Tuning a helical minibinder against a GreA/GreB C-terminal domain

The chemical problem here is how to hold helices against a patch of beta strands and loops. The patch offers mostly small or aliphatic side chains, a histidine, an aspartate and some exposed backbone, so a binder has to cover nonpolar surface while still satisfying the polar groups. The target is a Rhodothermales protein containing the C-terminal domain of the GreA/GreB transcription elongation factors. All structures and binding effects below are predictions, and none has been measured.

Target sequence: MSRGFKKEEAPEDPIVVPPRAPLPAGVPNYVTPRGEGLLRDELAALDAERSALSSGGGEETQRKREITAVGEKIRLLRQRLAQTQVVDPERQKPGVARFGAHVTLSAADGNTRSVQIVGVDEADAARGLVAFTSPIARAVSGKSVGDAVVLKAGGTEEHLVVMSVAYGEAPEA

Starting 67-residue binder: SKEELEFALKVLKKNKGLSLEFQKIIFNNFKKIFEGIIDEIEELIKKGKVKEGWDKMIEYVEELLKQ

Folding the sequences together gives this model.
């Protein structure tokens, strides 16, 4: 008697990893020098994780799934790196808000806020790091000190004035 | 200081003629400079007299720079 054991070869669920931060088609992946380093550090960490899983113990089915997931993360990151262009802050026009700029904006309520225009992988709203693809980065792009900015996001309209533009270091109060 | 007055004048002239919302932003950022006419400018803003508000602020800074 033979039981049909070869019929259970296909996995039930495909391995799904989160997509990376979206980047519009045809747009280079602009990064700061810090942002490039972070991407390369991430790749090194993923390579190390895959190596550790390949030589590790434990349940074979689970380990194989983890290796596949890390492999997919590496593939996505290498695709991102292939489109990456580092923007040197020293080559930016002083006083004009472009990629890499630290920009301080004033609002009607008297409050100010500071942002830095960075790559999509480096963005972190809590730290004031805004992607160059974001509405606020697009609204300030090309602006200089004293320029008026209208920010339209989420169905609202905010009026701002550029108070400072700097590269390389944050302005002191 | 003279540097602060010159900066304020640059920003005012750059934005002259813009809407009341931008006028409020700029007035509030430079409010210390306008201490001598705060009530007058606030009244113009309250009444929506946008052109007069820009003109008054610019004239005041220009007068301070002549000193």

On the binder's first helix, Phe7 rests on target Val145 and Val11 on Gly146. Binder Lys14 forms a salt bridge with Asp147 and a hydrogen bond to the Val145 backbone. The second helix lies over the strands, with its Ile25 against target Ser106 to Ala108 and His159 to Val161. Each mutant is compared with the parent, meaning the best design so far. Changes always refer to the binder.

F30I replaces a second-helix phenylalanine that only grazes target Met163. Computed binding goes down, and no reliable bound model emerges. So light a contact does little to explain this, though the ring may also support the binder's own core.

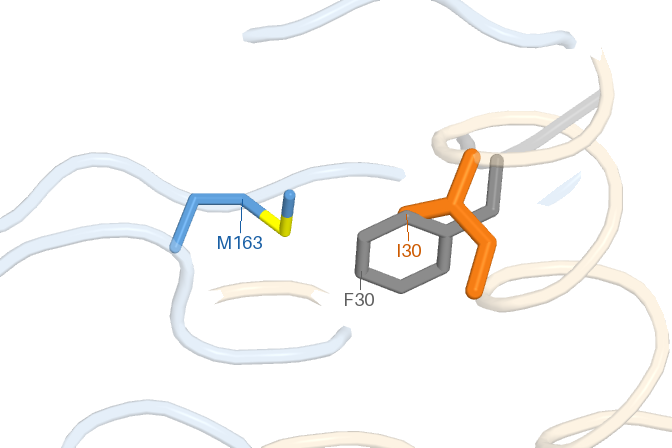
F30I beside target Met163, with the old side chain gray, the new one orange and target residues blue. The close-ups each come from a single predicted structure, whose polar contacts are dashed; some don't hold up in repeat predictions, and the text doesn't count them.

N15H changes the first-helix asparagine that hydrogen bonds to the backbone of target Gly146. This mutant scores below the parent and cannot be placed with confidence. Backbone hydrogen bonds demand precise geometry, which a bulkier imidazole probably cannot reproduce here.

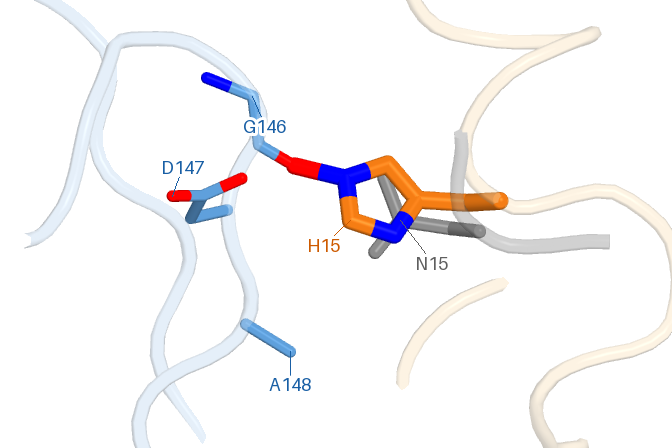
N15H with target Gly146, Asp147 and Ala148.

F22W alters the second-helix ring that sits against target Ala148, Val149, Val150 and His159. The change is expected to reduce affinity. Its binding mode is uncertain, but the larger indole may not fit the available space.

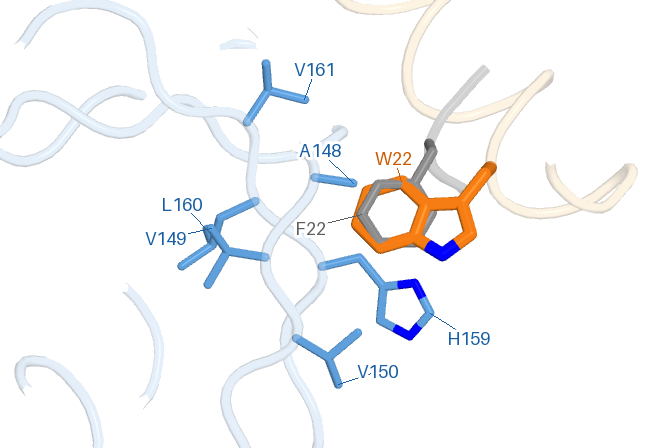
F22W with target Ala148 to Val150 and His159 to Val161.

K14Y, E21D, F22L and N29R come together. Besides the Lys14 and Phe22 contacts, they involve Glu21, which leans on target His159, and Asn29, which hydrogen bonds to Ser106 and touches Met163. Computed binding falls, with no dependable arrangement of the complex. Tyrosine cannot keep the salt bridge, but the blame cannot be assigned to any one change.

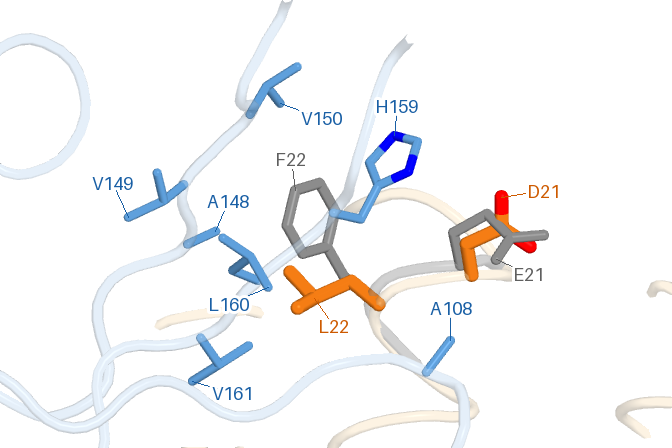
F22L and E21D laid onto the parent's pose, with target Ala108, Ala148 to Val150 and His159 to Val161.

N28A removes a second-helix amide that hydrogen bonds to the backbone of target Ala108. The mutant scores about level with the parent, which is retained. Alanine makes no lasting target contact, so the bond seems to be worth little, or alanine's preference for helices offsets its loss.

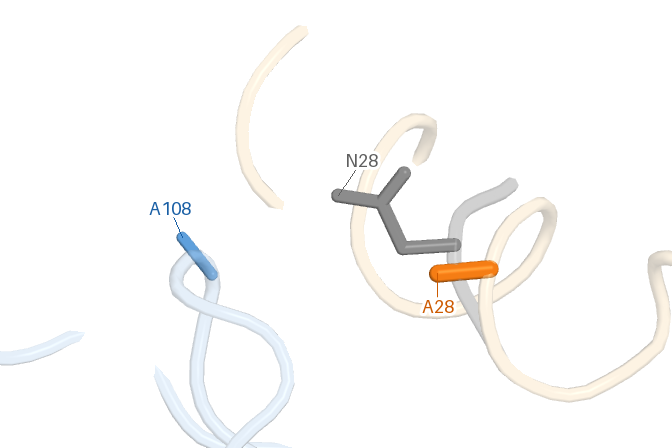
N28A next to target Ala108.

E21P replaces the glutamate lying against target His159, near the start of the second helix. It is expected to enhance affinity, and this mutant becomes the parent. Pro21 still touches His159. Proline is well tolerated in a helix's first turn, where it may stiffen the backbone while offering the histidine a compact nonpolar surface.

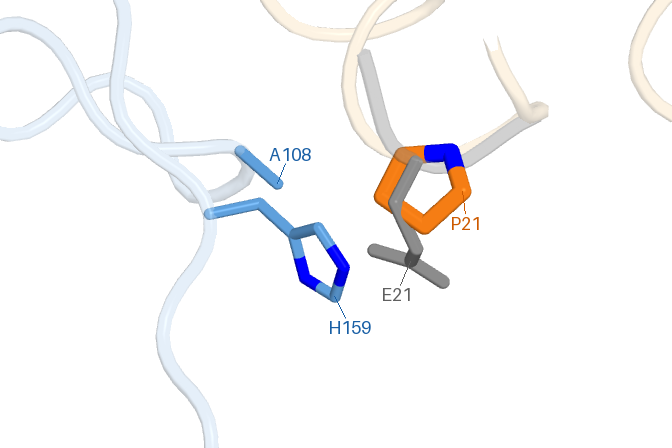
E21P with target Ala108 and His159.

F22I puts a branched aliphatic residue in place of the ring covering target Ala148 to Val150 and His159. Computed binding goes down. Ile22 keeps Ala148 and His159 and reaches Val161, but loses Val149 and Val150, suggesting that it cannot span the same surface.

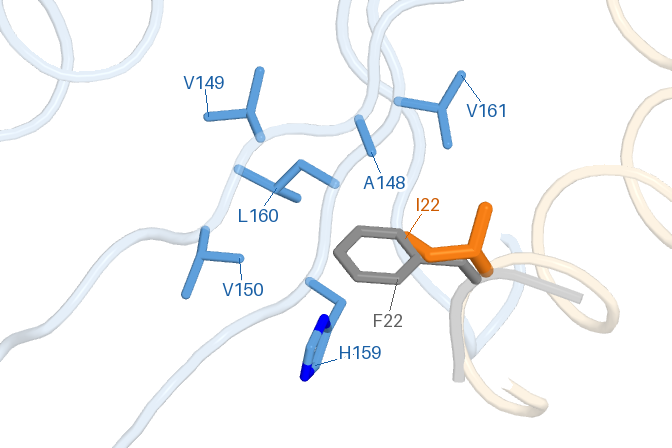
F22I with target Ala148 to Val150 and His159 to Val161.

F22Y adds a hydroxyl to that same ring. The result scores below the parent. Tyr22 hydrogen bonds to target His159 and contacts Ala148, Leu160 and Val161, but it too leaves Val149 and Val150. Accommodating the hydroxyl apparently shifts the ring, and the new bond does not repay the lost packing.

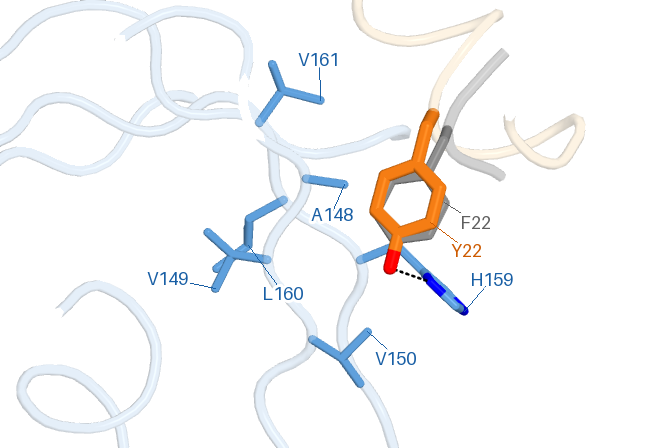
F22Y with target Ala148 to Val150 and His159 to Val161.

F22L, now on its own, swaps the ring at this site for leucine. It is expected to reduce affinity sharply, and the model settles on no trustworthy complex. With the tryptophan, isoleucine and tyrosine results, this suggests that the site selects for phenylalanine's size and flat shape, and that hydrophobicity alone is insufficient.

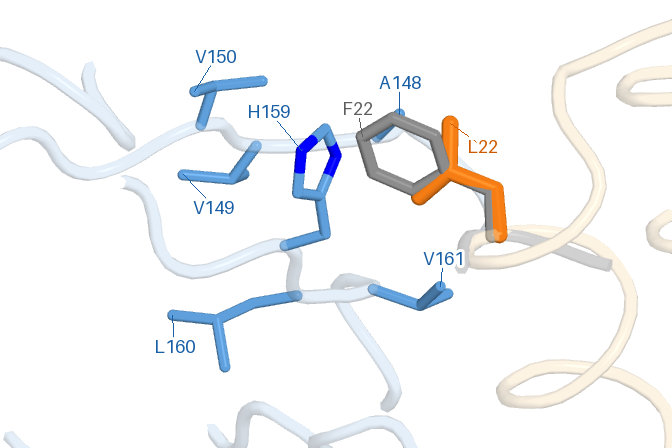
F22L with target Ala148 to Val150 and His159 to Val161.

L18F enlarges a leucine in the loop between the first two helices, where it just brushes target Ala148. Computed binding drops steeply, leaving the binder's placement unclear. That faint contact does not account for the loss, although a ring might crowd the loop or nearby Phe22.

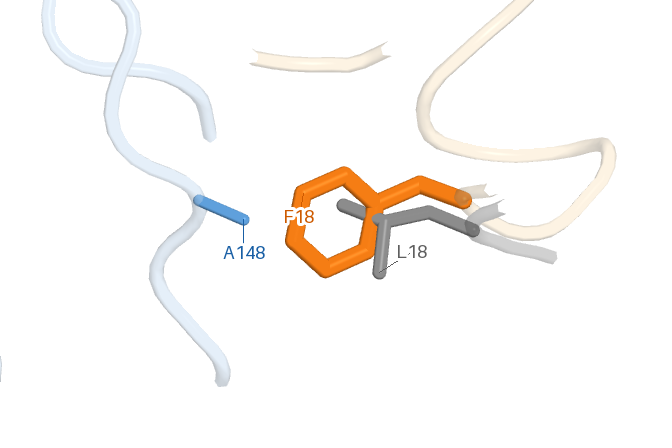
L18F near target Ala148.

P21K exchanges the proline against target His159 for lysine. This mutant scores below the parent. Lys21 still touches His159, and binder Asn28 regains its hydrogen bond to the Ala108 backbone, which the parent lacks. Since glutamate, proline and lysine all reach the histidine, proline's advantage probably lies in its rigidity or compactness.

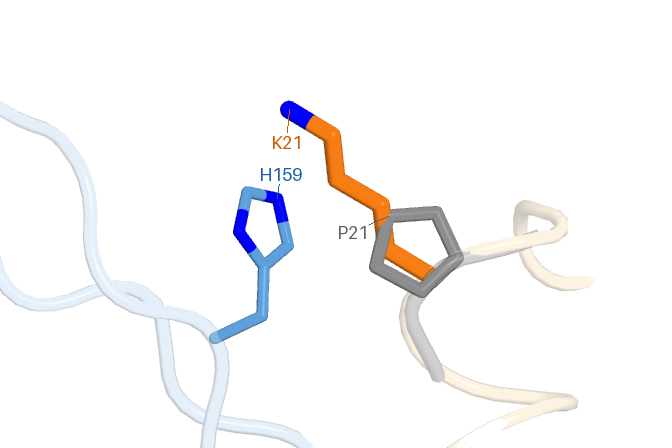
P21K against target His159.

F27Y, I38P, K47E and G48K alter the second helix, the third helix and the following loop, at positions with no persistent target contact. Together they are expected to reduce affinity greatly. No credible bound model results. Proline within a helix or the loss of a loop glycine could disturb the fold, but these effects are not separated.

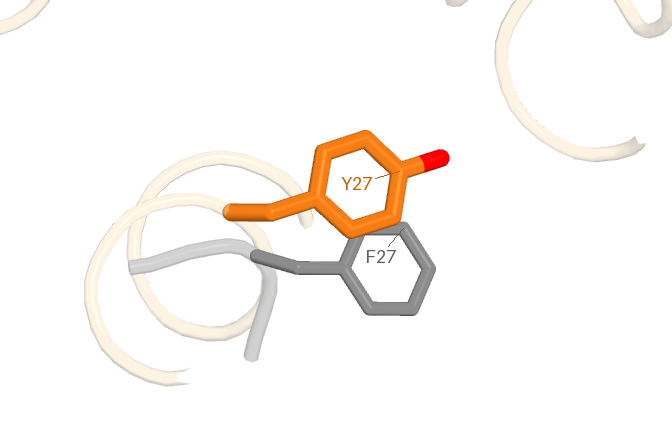
F27Y, with no target residue close enough to be drawn.

N29P replaces the asparagine that bonds to target Ser106 and touches Met163. Computed binding goes far down, and the complex is poorly defined. Proline cannot supply that hydrogen bond, and unlike position 21, this one lies well inside the helix, where proline is likely to cause a kink.

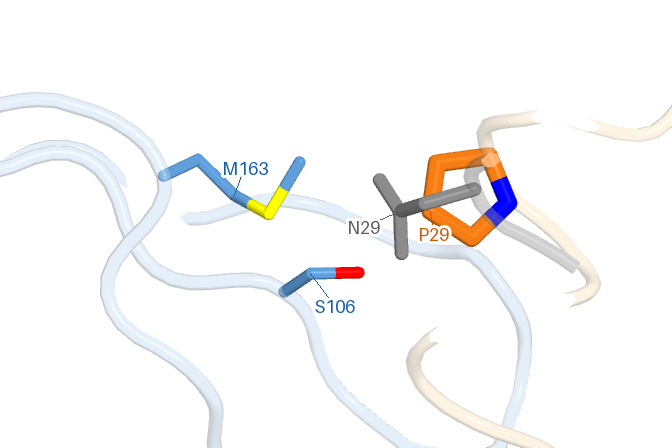
N29P with target Ser106 and Met163.

L5A, N29H, F34L and K47E are made together. Of the old residues, only Asn29 has steady target contacts, again with Ser106 and Met163. The mutant scores far above the parent and takes its place, with all four changes carried forward. His29 keeps both interactions, Asn28 recovers its bond to Ala108, and the other new residues stay off the target. An imidazole may cover the methionine better while still bonding to the serine, but the remote changes could equally help through the fold, so the credit belongs to the set.

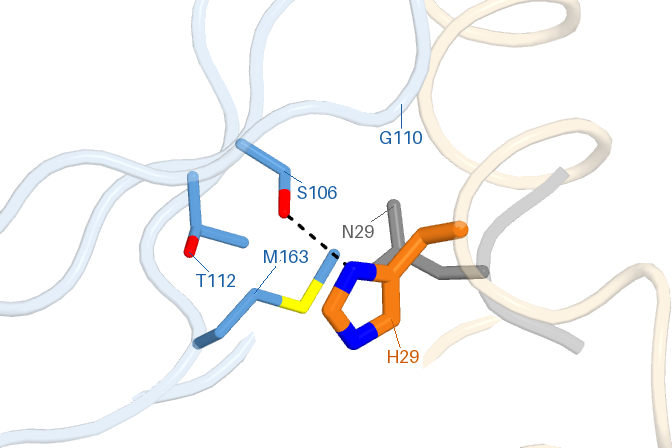
N29H with target Ser106, Gly110, Thr112 and Met163.

V11Q, F22M, K24L and N28Q affect the valine on target Gly146, the ring over Ala148 to Val150 and His159, a lysine skimming Ala108, and the amide bonded to the Ala108 backbone. Computed binding falls heavily, with no convincing docked structure. Losing Phe22 is a plausible cause given the single changes there, though the others may contribute.

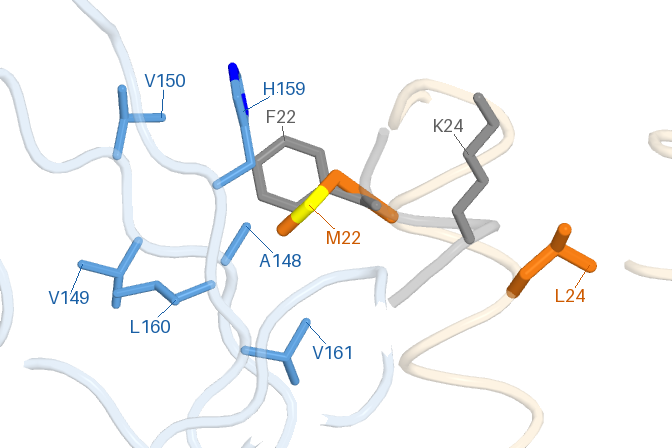
F22M and K24L with target Ala148 to Val150 and His159 to Val161.

K24I replaces the second-helix lysine that lightly touches target Ala108. It is expected to enhance affinity, and the change is kept. Ile24 touches Ala108 just as lightly, so the contacts do not explain the gain. An uncharged side chain may simply suit this edge of the interface.

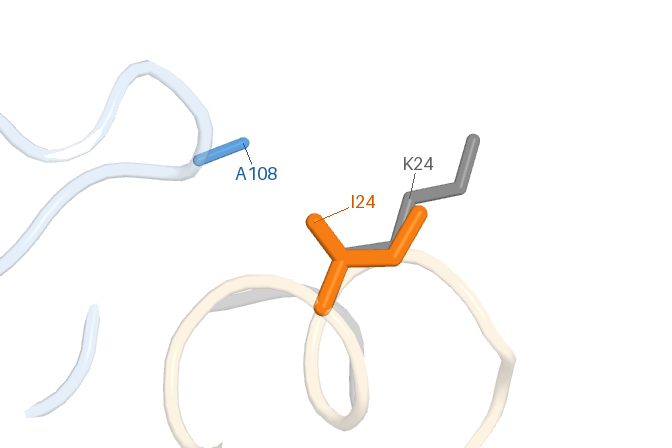
K24I beside target Ala108.

That mutant is the best design overall, carrying L5A, E21P, K24I, N29H, F34L and K47E. It scores far above the starting binder, and its interface is predicted with confidence.

Final sequence: SKEEAEFALKVLKKNKGLSLPFQIIIFNHFKKILEGIIDEIEELIKEGKVKEGWDKMIEYVEELLKQ

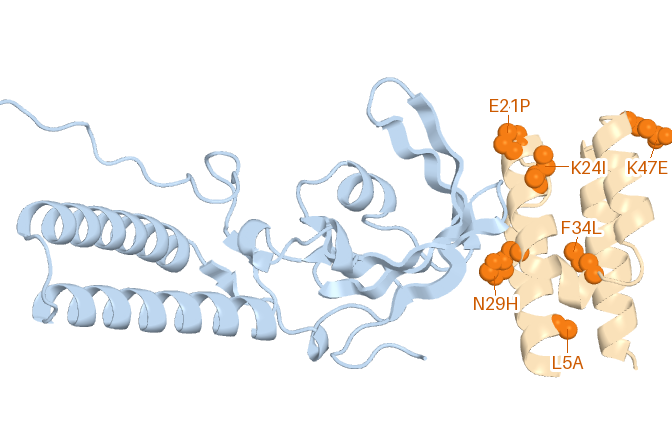
The final complex, with the target pale blue, the binder pale orange and side chains that differ from the start as orange spheres.

For this target, the predictions favor a nonpolar center with well-placed polar groups around it. Binder position 22 prefers phenylalanine, covering target Ala148 to Val150 and His159. Ile25 and Ile26 meet Val161, while Phe7 and Phe30 meet Met163, although of these only Phe30 is probed by a change. On the first helix, the favored design keeps Val11 on Gly146, Lys14 paired with Asp147, and the small amide of Asn15 bonded to the Gly146 backbone.

The models also favor proline at 21, isoleucine over lysine at 24, and a side chain at 29 that can bond to Ser106 while touching Met163, as histidine does. The Asn28 hydrogen bond looks optional. They argue against reshaping Phe22, adding bulk at 15 or 18, trading Phe30 for isoleucine, and putting proline in the middle of the binding helix.